The starting design, a 71-residue minibinder, laid its third helix across the β-strands of an Lpp-LpqN domain-containing protein, while the loop before that helix ran along one edge of the site. No binding experiment was done, and the structures and outcomes described here were all computed.

Target sequence: MPTEEQLAYDLLRRTDYGRVATSMRALPFLAVARHVVVEGRILLRMHRGFGYHQACVGSVVAYGADNLSTETARDGQWTVQFVGMCETFTPTTRDLELFGPTPHYVDGDLFDPVYLRIDPQLAKVHTLTRAGDGASRALTPVGGPARCYSVSPSPP

Starting binder: GKKYKYTKEEIEEMKKNQKQMMKEMFGEDADLFDFDFNFNFENLTAEQVENVFLVQFVMAAYFLYALRAKR

This is the structural model for those sequences.
């Protein structure tokens, strides 16, 4: 039976982009990142020009992904969240291959990658059900809340 | 630094307060998210502990608003 942590990583691997929650001088914000999962770590790629990475480095962050925008997965929707320390790192050639190509431009500027890693200490999976059916009403409740049922491919 | 560490008792109170705040803000929908978490706070400064609670709250609130916008 998979742990919640193993399920969280499995779900995260199904997505290419997520959101980093962090704070800067007590002001919270979310930033989008491209992610890959390597050996129990979450590797992120962001555009350096936005400067959001500066709020993440040396901080505890939350990283989240979901399938909430997927029309076909409304009965099997899930979220995942990871919490841990965030640091910069130098990606290996293998890491770069996993990230895949970068966009050429972001907001008219050349894309300038910066790479971060999160070493999660907490991983949480939530299977979302409608209000009024409070528990265990997942789309396919095999193993209860430890498993999220998802069939959605990434939409273009 | 070490002068600004929270005790275990203070951290448990912070968990309780966050759970109550989520229920006050989101009502029954807050029950969709489990805020009872098992995080190792031993080597964290007070600022880092506060960050754990803040970033979890922000992410959970984002998911709850995204869910409500969907339906």
């Amino acid at each position: 039976m998979p742990t919640e942590e193993q399920l969280a990583y499995d779900l995260l691997r199904r997505t290419d982009y997520g959101r980093v929650a962090t704070s800067m001088r007590a002001l919270p914000f979310l930033a989008v990142a491209r992610h890959v999962v390597v050996e129990g770590r979450i590797l992120l790629r962001m555009h350096r020009g936005f400067g959001y990475h500066q709020a993440c480095v040396g901080s505890v962050v939350a990283y989240g992904a979901d399938n909430l925008s997927t029309e076909t997965a409304r009965d099997g929707q899930w979220t995942v969240q990871f919490v841990g320390m965030c640091e910069t790192f130098t990606p290996t050639t293998r890491d770069l291959e996993l990230f895949g190509p970068t966009p050429h431009y972001v907001d008219g500027d050349l894309f300038d990658p910066v790479y971060l890693r999160i070493d999660p200490q907490l991983a949480k999976v939530h299977t979302l059900t409608r209000a009024g059916d409070g528990a265990s009403r997942a789309l396919t409740p095999v193993g209860g809340p430890a498993r999220c049922y998802s069939v959605s491919p990434s939409p273009p | 630094g070490k002068k600004y560490k929270y005790t275990k008792e203070e951290i448990e109170e912070m968990k309780k307060n966050q759970k109550q705040m989520m229920k006050e803000m989101f009502g029954e929908d807050a029950d969709l998210f489990d805020f009872d978490f098992n995080f190792n706070f031993e080597n964290l400064t007070a600022e880092q502990v506060e960050n754990v609670f803040l970033v979890q709250f922000v992410m959970a609130a984002y998911f709850l608003y995204a869910l409500r916008a969907k339906r």

On the helix, binder Val55, Val58, Met59 and Phe63 formed a nonpolar face, and binder Tyr62 hydrogen-bonded to target Arg19. In the loop, binder Asp34 made a salt bridge with target Lys124. All mutations below were made in the binder.

## Step 1: V58Y

Binder Val58, which rested on target Ala21, Pro28 and Leu30, became tyrosine. Predicted binding was essentially unchanged, so the starting design remained the running best. The ring kept target Pro28 but exchanged the other partners for Thr22 and Ser23, suggesting room for bulk but little reward.

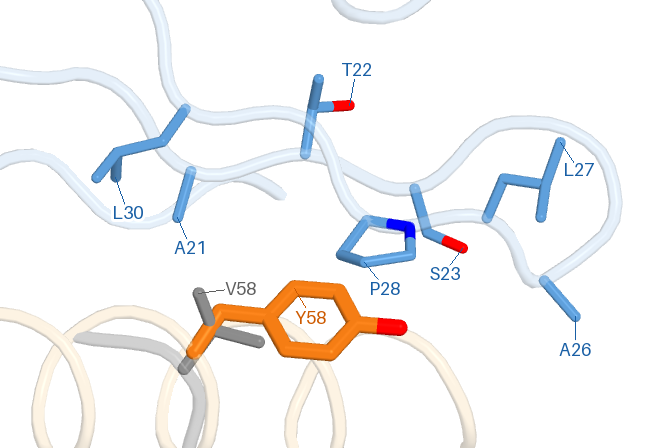
V58Y near target Ala21, Ser23, Pro28 and Leu30, with the old side chain gray, the new one orange and target residues blue. In every panel, a dashed line is a polar contact in that particular model; the text counts only contacts that most of the models share.

## Step 2: L32N and K70R

Binder Leu32 leaned on target Leu128, and Lys70 hydrogen-bonded to the backbone of target Leu68 and Ser69. Their replacement made no appreciable difference to predicted binding and was not kept. Asn32 lost the packing but retained a backbone hydrogen bond to target His126, which needs no particular side chain. Arg70 behaved much like lysine.

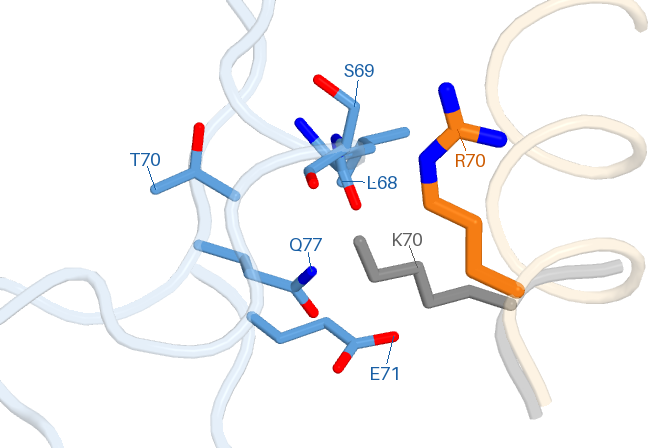
K70R beside target Leu68 and Ser69.

## Step 3: N51D and F63R

Binder Asn51 hydrogen-bonded to target Ser23 and the Val60 backbone, while Phe63 covered target Gly64, Ala65, Asp66 and Thr79. Making both charged was predicted to weaken binding greatly, and the pair was dropped. No reliable placement emerged. Burying either charge could have been costly, but their effects could not be separated.

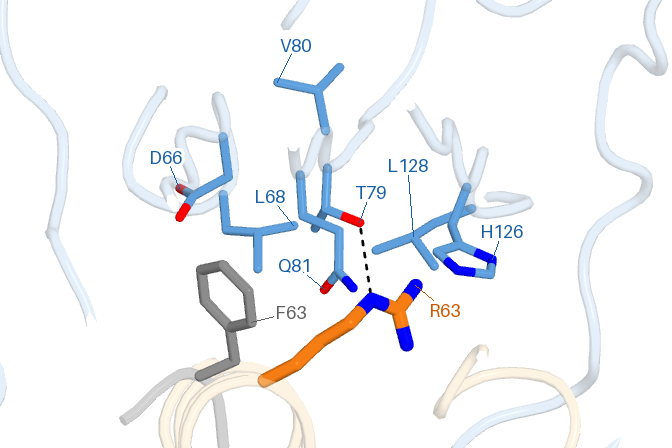
F63R near target Asp66, Thr79 and Gln81.

## Step 4: K70S

Serine replaced binder Lys70, which lay against target Leu68 and bonded to the nearby backbone. The mutation was predicted to strengthen binding and gave a new running best. Ser70 only grazed target Leu68 and Gln77, so added contacts did not explain the gain. Perhaps immobilizing a long, flexible lysine had cost more than its hydrogen bonds returned.

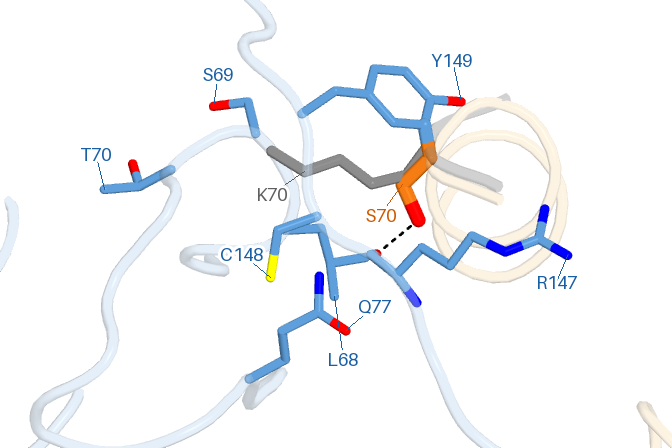
K70S near target Leu68, Ser69 and Gln77.

## Step 5: F39Y

Binder Phe39, a loop residue against target Val83 and Gln121, gained a hydroxyl group. Binding was predicted to strengthen, and this variant became the running best. The binder shifted: Tyr39 also reached target Val60, and binder Asp34 gained a backbone hydrogen bond to target His126. The hydroxyl showed no bond of its own, so better seating of the loop was the likelier cause.

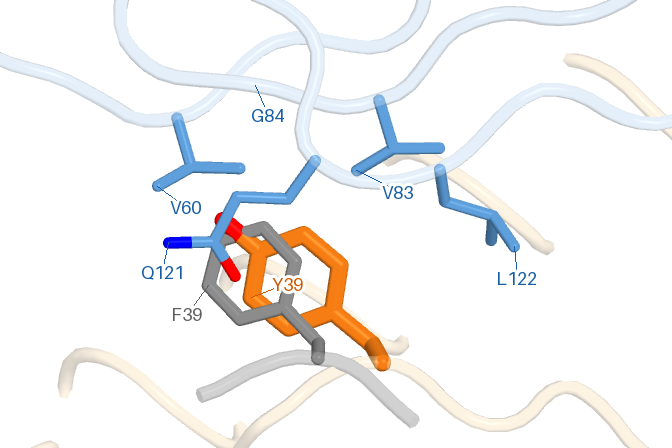
F39Y among target Val60, Val83 and Gln121.

## Step 6: V55F

Phenylalanine was tried in place of binder Val55, which nestled among target Ala21, Thr22, Val61 and Ala62. It was predicted to weaken binding sharply and was discarded. The ring traded target Ala62 for Ser23, and binder Asn51, Val58 and Met59 each lost a contact. It probably propped the helix away from the sheet.

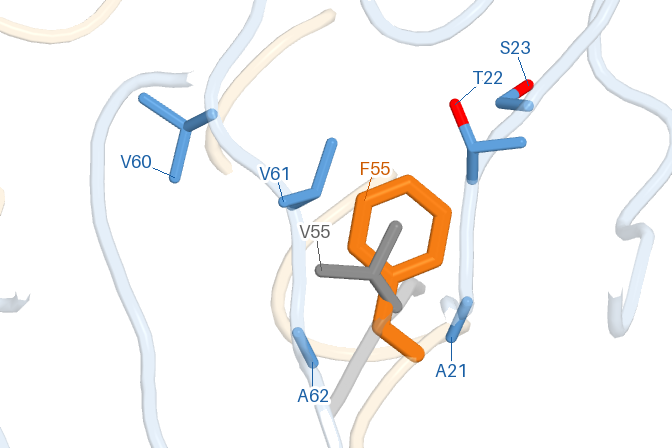
V55F near target Ala21, Thr22, Val61 and Ala62.

## Step 7: S70Y

Binder Ser70, in only faint contact with target Leu68 and Gln77, became tyrosine. Predicted binding weakened, so serine stayed. Although the ring packed against target Leu68 and Ser69, this position seemed to suit a small residue better.

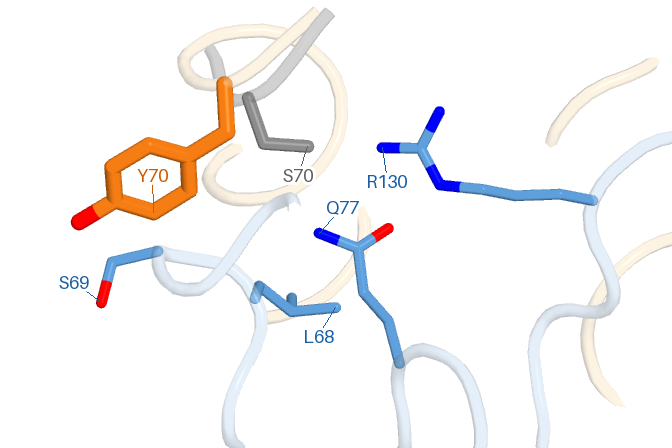
S70Y beside target Leu68, Ser69 and Gln77.

## Step 8: V52I and V58F

This step enlarged binder Val52, on target Val60, and Val58, on target Ala21 and Pro28. With predicted binding about level, the running best stood. Ile52 kept its partner, and Phe58 lay across target Pro28, Phe29 and Leu30. Like tyrosine earlier, the ring apparently found space by leaving target Ala21.

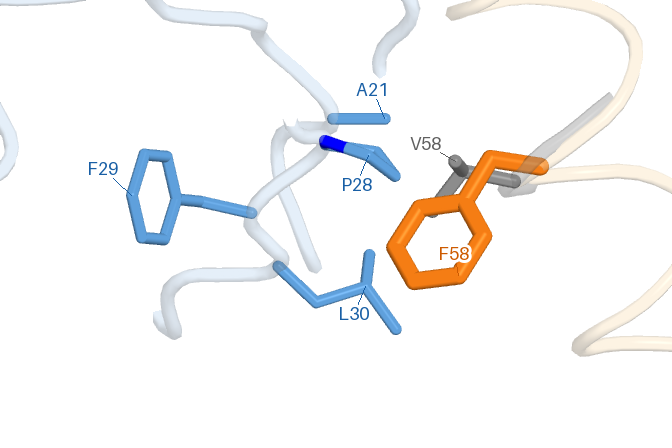
V58F near target Pro28, Phe29 and Leu30.

## Step 9: F63H

Histidine replaced binder Phe63, which spanned target Gly64 to Asp66, Thr79 and Val80. The swap was predicted to have little effect on binding and was not adopted. His63 touched only target Asp66 and Thr79. A smaller, polar ring may have suited these polar neighbors enough to offset the lost packing.

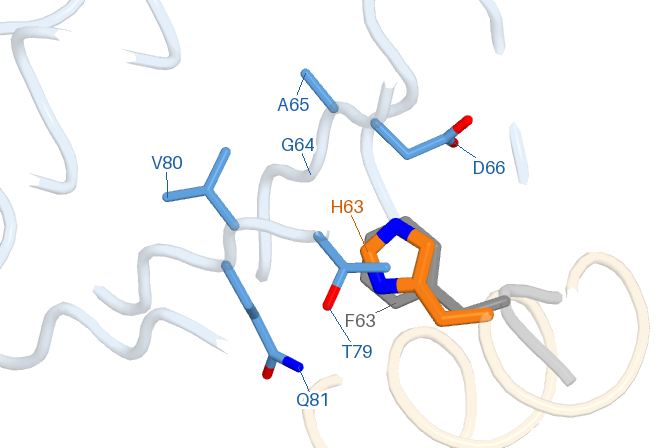
F63H near target Asp66 and Thr79.

## Step 10: F33L and V55L

Leucine replaced both binder Phe33, on target Thr79, His126 and Leu128, and Val55, in its niche by target Ala21 and Ala62. A large weakening of binding was predicted, and neither was kept. The binder moved, leaving Leu33 with only target His126. Leu55 lost target Ala62, and its helix neighbors lost the same contacts as in step 6, hinting again at crowding.

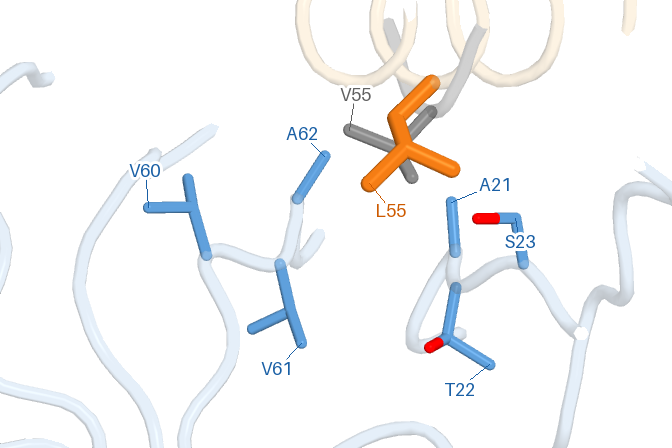
V55L near target Ala21, Thr22, Val61 and Ala62.

## Step 11: F33M and R71E

Binder Phe33 lay on target Thr79, His126 and Leu128, whereas the terminal Arg71 had no lasting partner. Mutating both was predicted to weaken binding, and the running best was retained. Met33 kept the same partners and Glu71 found none, so the contacts offered no explanation. Either the lost ring or the reversed charge might have mattered.

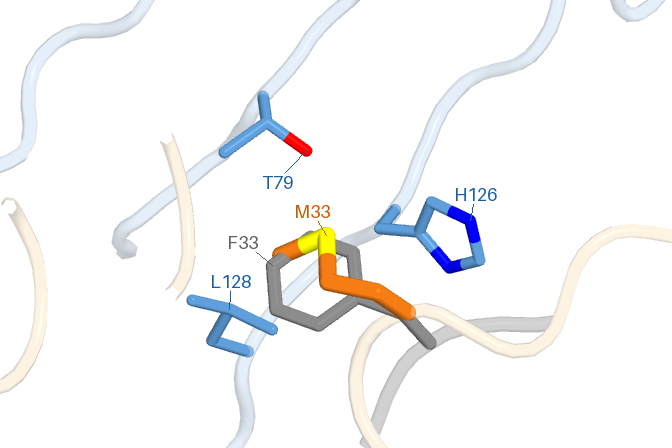
F33M against target Thr79, His126 and Leu128.

## Step 12: D36E and V55L

Binder Asp36 merely brushed target Lys124, while Val55 sat against target Ala21, Thr22, Val61 and Ala62. Lengthening both was predicted to weaken binding severely, and the variant was set aside. Glu36 made no stable contact. Leu55 again lost target Ala62, and binder Asn51, Val52 and Val58 lost contacts too, making excess bulk at position 55 the likelier culprit.

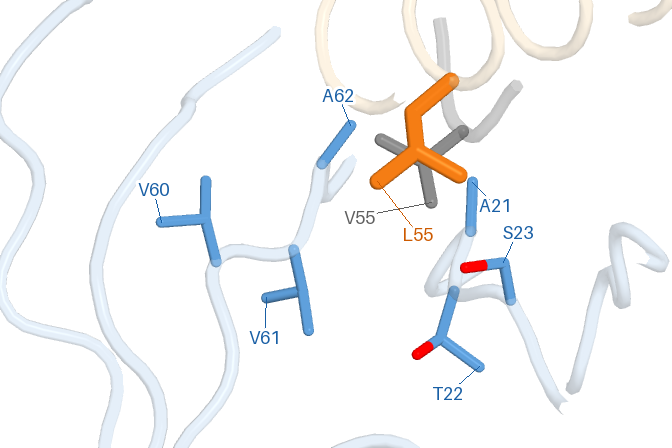
V55L between target Ala21, Thr22, Val61 and Ala62.

## Step 13: F33M and Y62I

This pair removed the ring of binder Phe33, by target His126, and that of Tyr62, which bonded to target Arg19 and packed on it and Leu30. Binding was predicted to weaken drastically, so both rings stayed. The binder had no dependable placement. F33M had appeared in a milder setback, which cast suspicion on Ile62, whose side chain cannot hydrogen-bond to arginine.

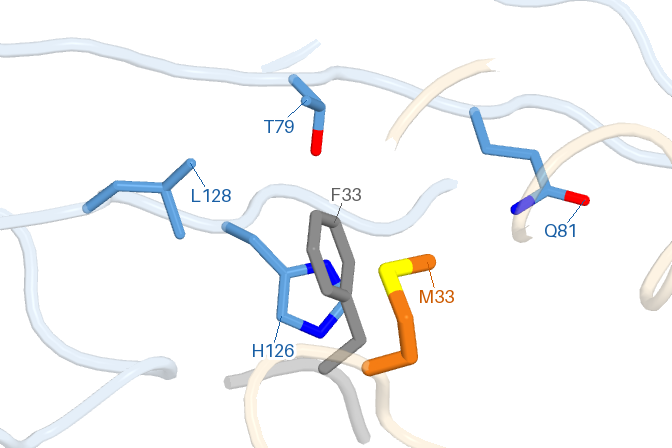
F33M near target Thr79, His126 and Leu128, with the variant superimposed on the earlier design's pose.

## Step 14: N51T

Threonine replaced binder Asn51, the hydrogen-bond partner of target Ser23 and the Val60 backbone. Predicted binding held roughly steady, and the running best was unchanged. Thr51 gave up those bonds and packed on target Val60, while binder Asn40 gained a backbone hydrogen bond to target Gln121. The asparagine thus appeared dispensable.

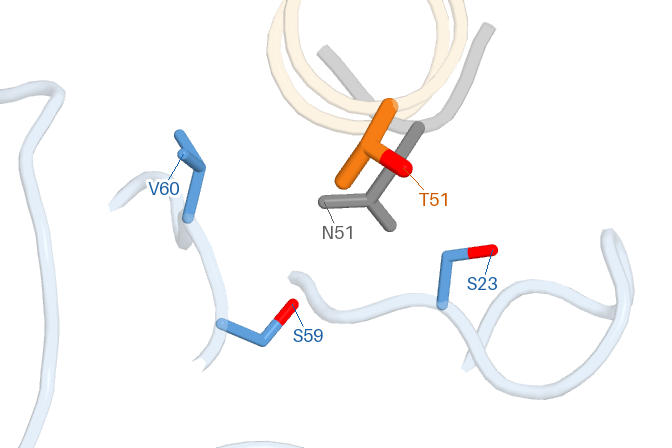
N51T near target Ser23 and Val60.

## Step 15: Y39L and F63Y

Binder Tyr39 touched target Val60, Val83 and Gln121, and Phe63 covered the patch around target Gly64 and Thr79. Together the mutations were predicted to weaken binding greatly and were abandoned. With no trustworthy pose, it was unclear whether the lost ring at 39 or the added hydroxyl at 63 was responsible.

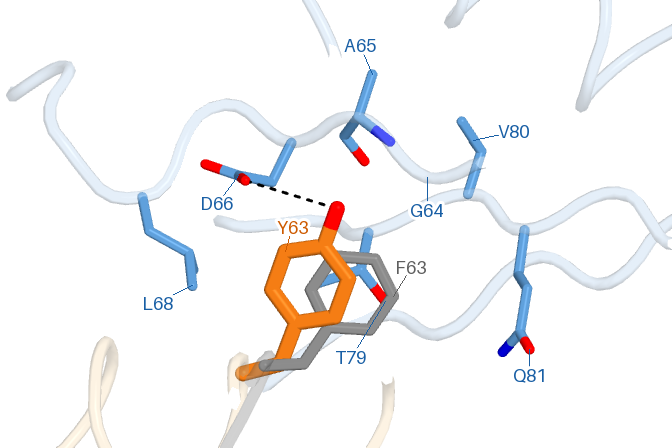
F63Y near target Gly64, Asp66 and Thr79.

## Step 16: F33Y and L67Y

Tyrosine replaced binder Phe33, on target Thr79, His126 and Leu128, and Leu67, on target Leu68 and Leu128. The pair was predicted to strengthen binding and was carried forward as the running best. Tyr33 hydrogen-bonded to target Thr79 while still covering His126 and Leu128, and Tyr67 packed on target Gln77 and Leu128. Polar-tipped rings plausibly suited this mixed surface, though neither mutation was tested alone.

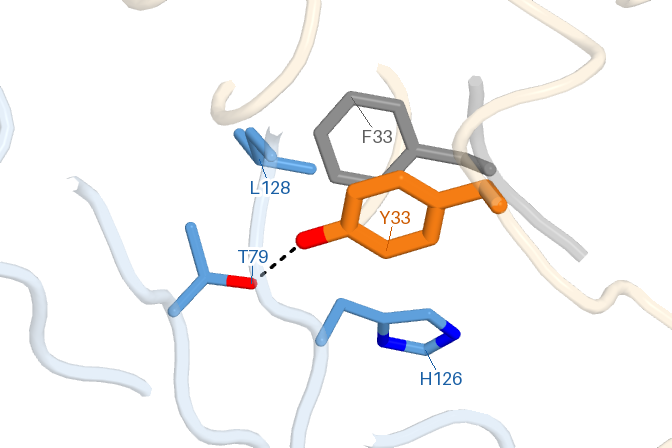
F33Y against target Thr79, His126 and Leu128.

## Step 17: F63K

Lysine was placed at binder position 63, where phenylalanine covered target Gly64 to Asp66, Thr79 and Val80. This mutation alone was predicted to weaken binding sharply and was rejected. As with arginine in step 3, no convincing pose was found. Despite the nearby target Asp66, the site seemed to disfavor a long, positively charged chain.

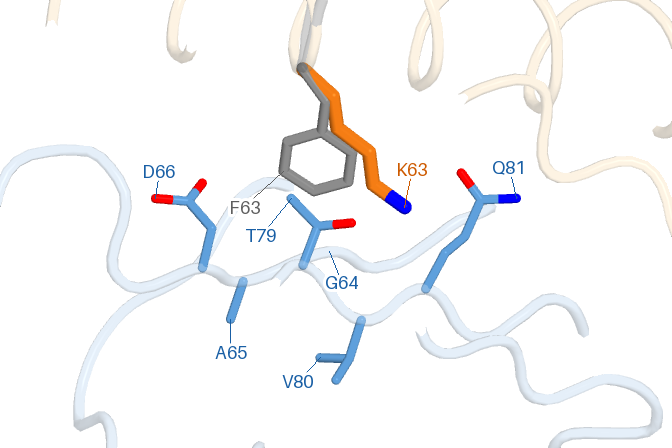
F63K near target Gly64, Asp66 and Thr79.

## Step 18: Q56Y and F63H

Binder Gln56 scarcely reached target Ala62 and Gln81, while Phe63 still covered its patch around target Thr79. Mutating both was predicted to strengthen binding, producing a new running best. Tyr56 packed on target Gln81 and Leu122, His63 kept only target Thr79, and binder Tyr33 switched its hydrogen bond to target Gln81. F63H alone had been neutral, so Tyr56 probably helped by filling unused space, although the background had changed since that test.

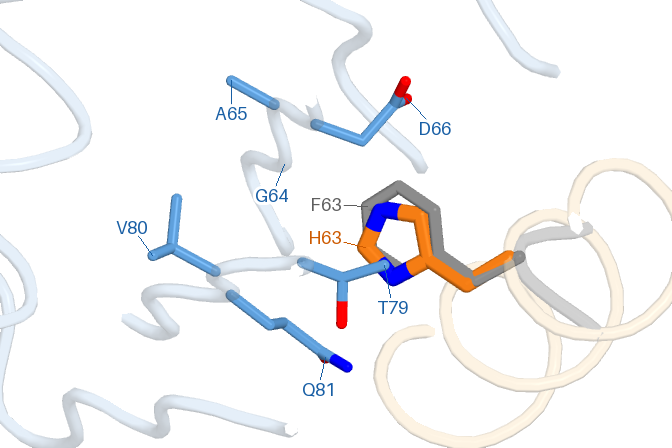
F63H near target Thr79 and Gln81.

## Step 19: D34L and Y39H

Binder Asp34 held the salt bridge to target Lys124 and a backbone bond to His126, while Tyr39 lay on target Val83, Gln121 and Leu122. Replacing both was predicted to weaken binding greatly, and the running best stood. Leu34 had no lasting contact. His39 bonded to the backbone of target Gln121 but left Val83 and Leu122. Lost charge pairing and lost packing may both have contributed.

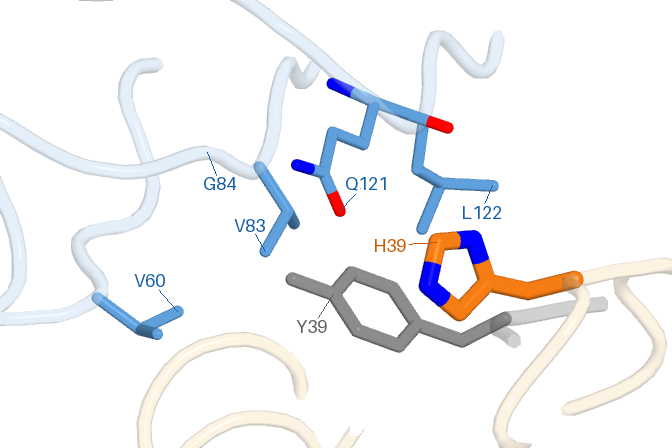
Y39H near target Val83, Gln121 and Leu122.

## What the target favors

The best design came from step 18 and carried F33Y, F39Y, Q56Y, F63H, L67Y and K70S. It was predicted to bind far more strongly than the start, with a confidently modelled interface.

Final binder: GKKYKYTKEEIEEMKKNQKQMMKEMFGEDADLYDFDFNYNFENLTAEQVENVFLVYFVMAAYHLYAYRASR

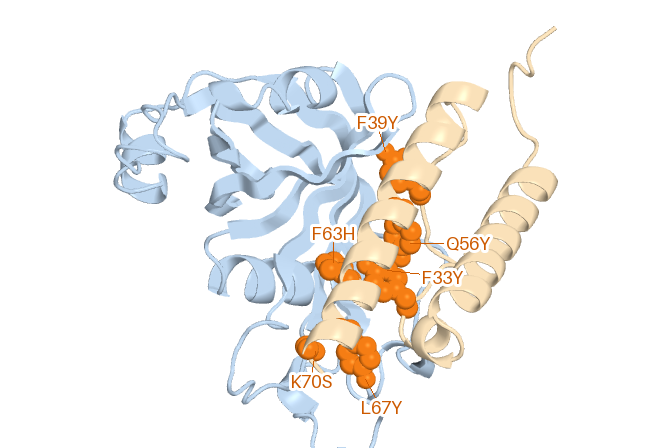
The final complex, with the target pale blue, the binder pale orange and side chains that differ from the start as orange spheres.

The predictions favored a compact valine at binder position 55, against target Ala21 and Ala62, with binder Met59 alongside. They favored tyrosines where nonpolar and polar groups mingled: binder 33 by target Gln81 and His126, 39 by target Val83 and Gln121, 56 by target Gln81 and Leu122, and 67 by target Gln77 and Leu128. Of these, only Tyr39 was introduced alone. Binder Tyr62 on target Arg19 and binder Asp34 on target Lys124 looked worth keeping, though each was replaced only in a pair.

Binder position 63 accepted phenylalanine or histidine, position 70 did best with a small serine, and positions 51, 52 and 58 tolerated the uncharged substitutions tried. The predictions argued against extra bulk at 55 or 70, a long positive side chain at 63 and, less certainly, giving up the large rings at 33 and 39.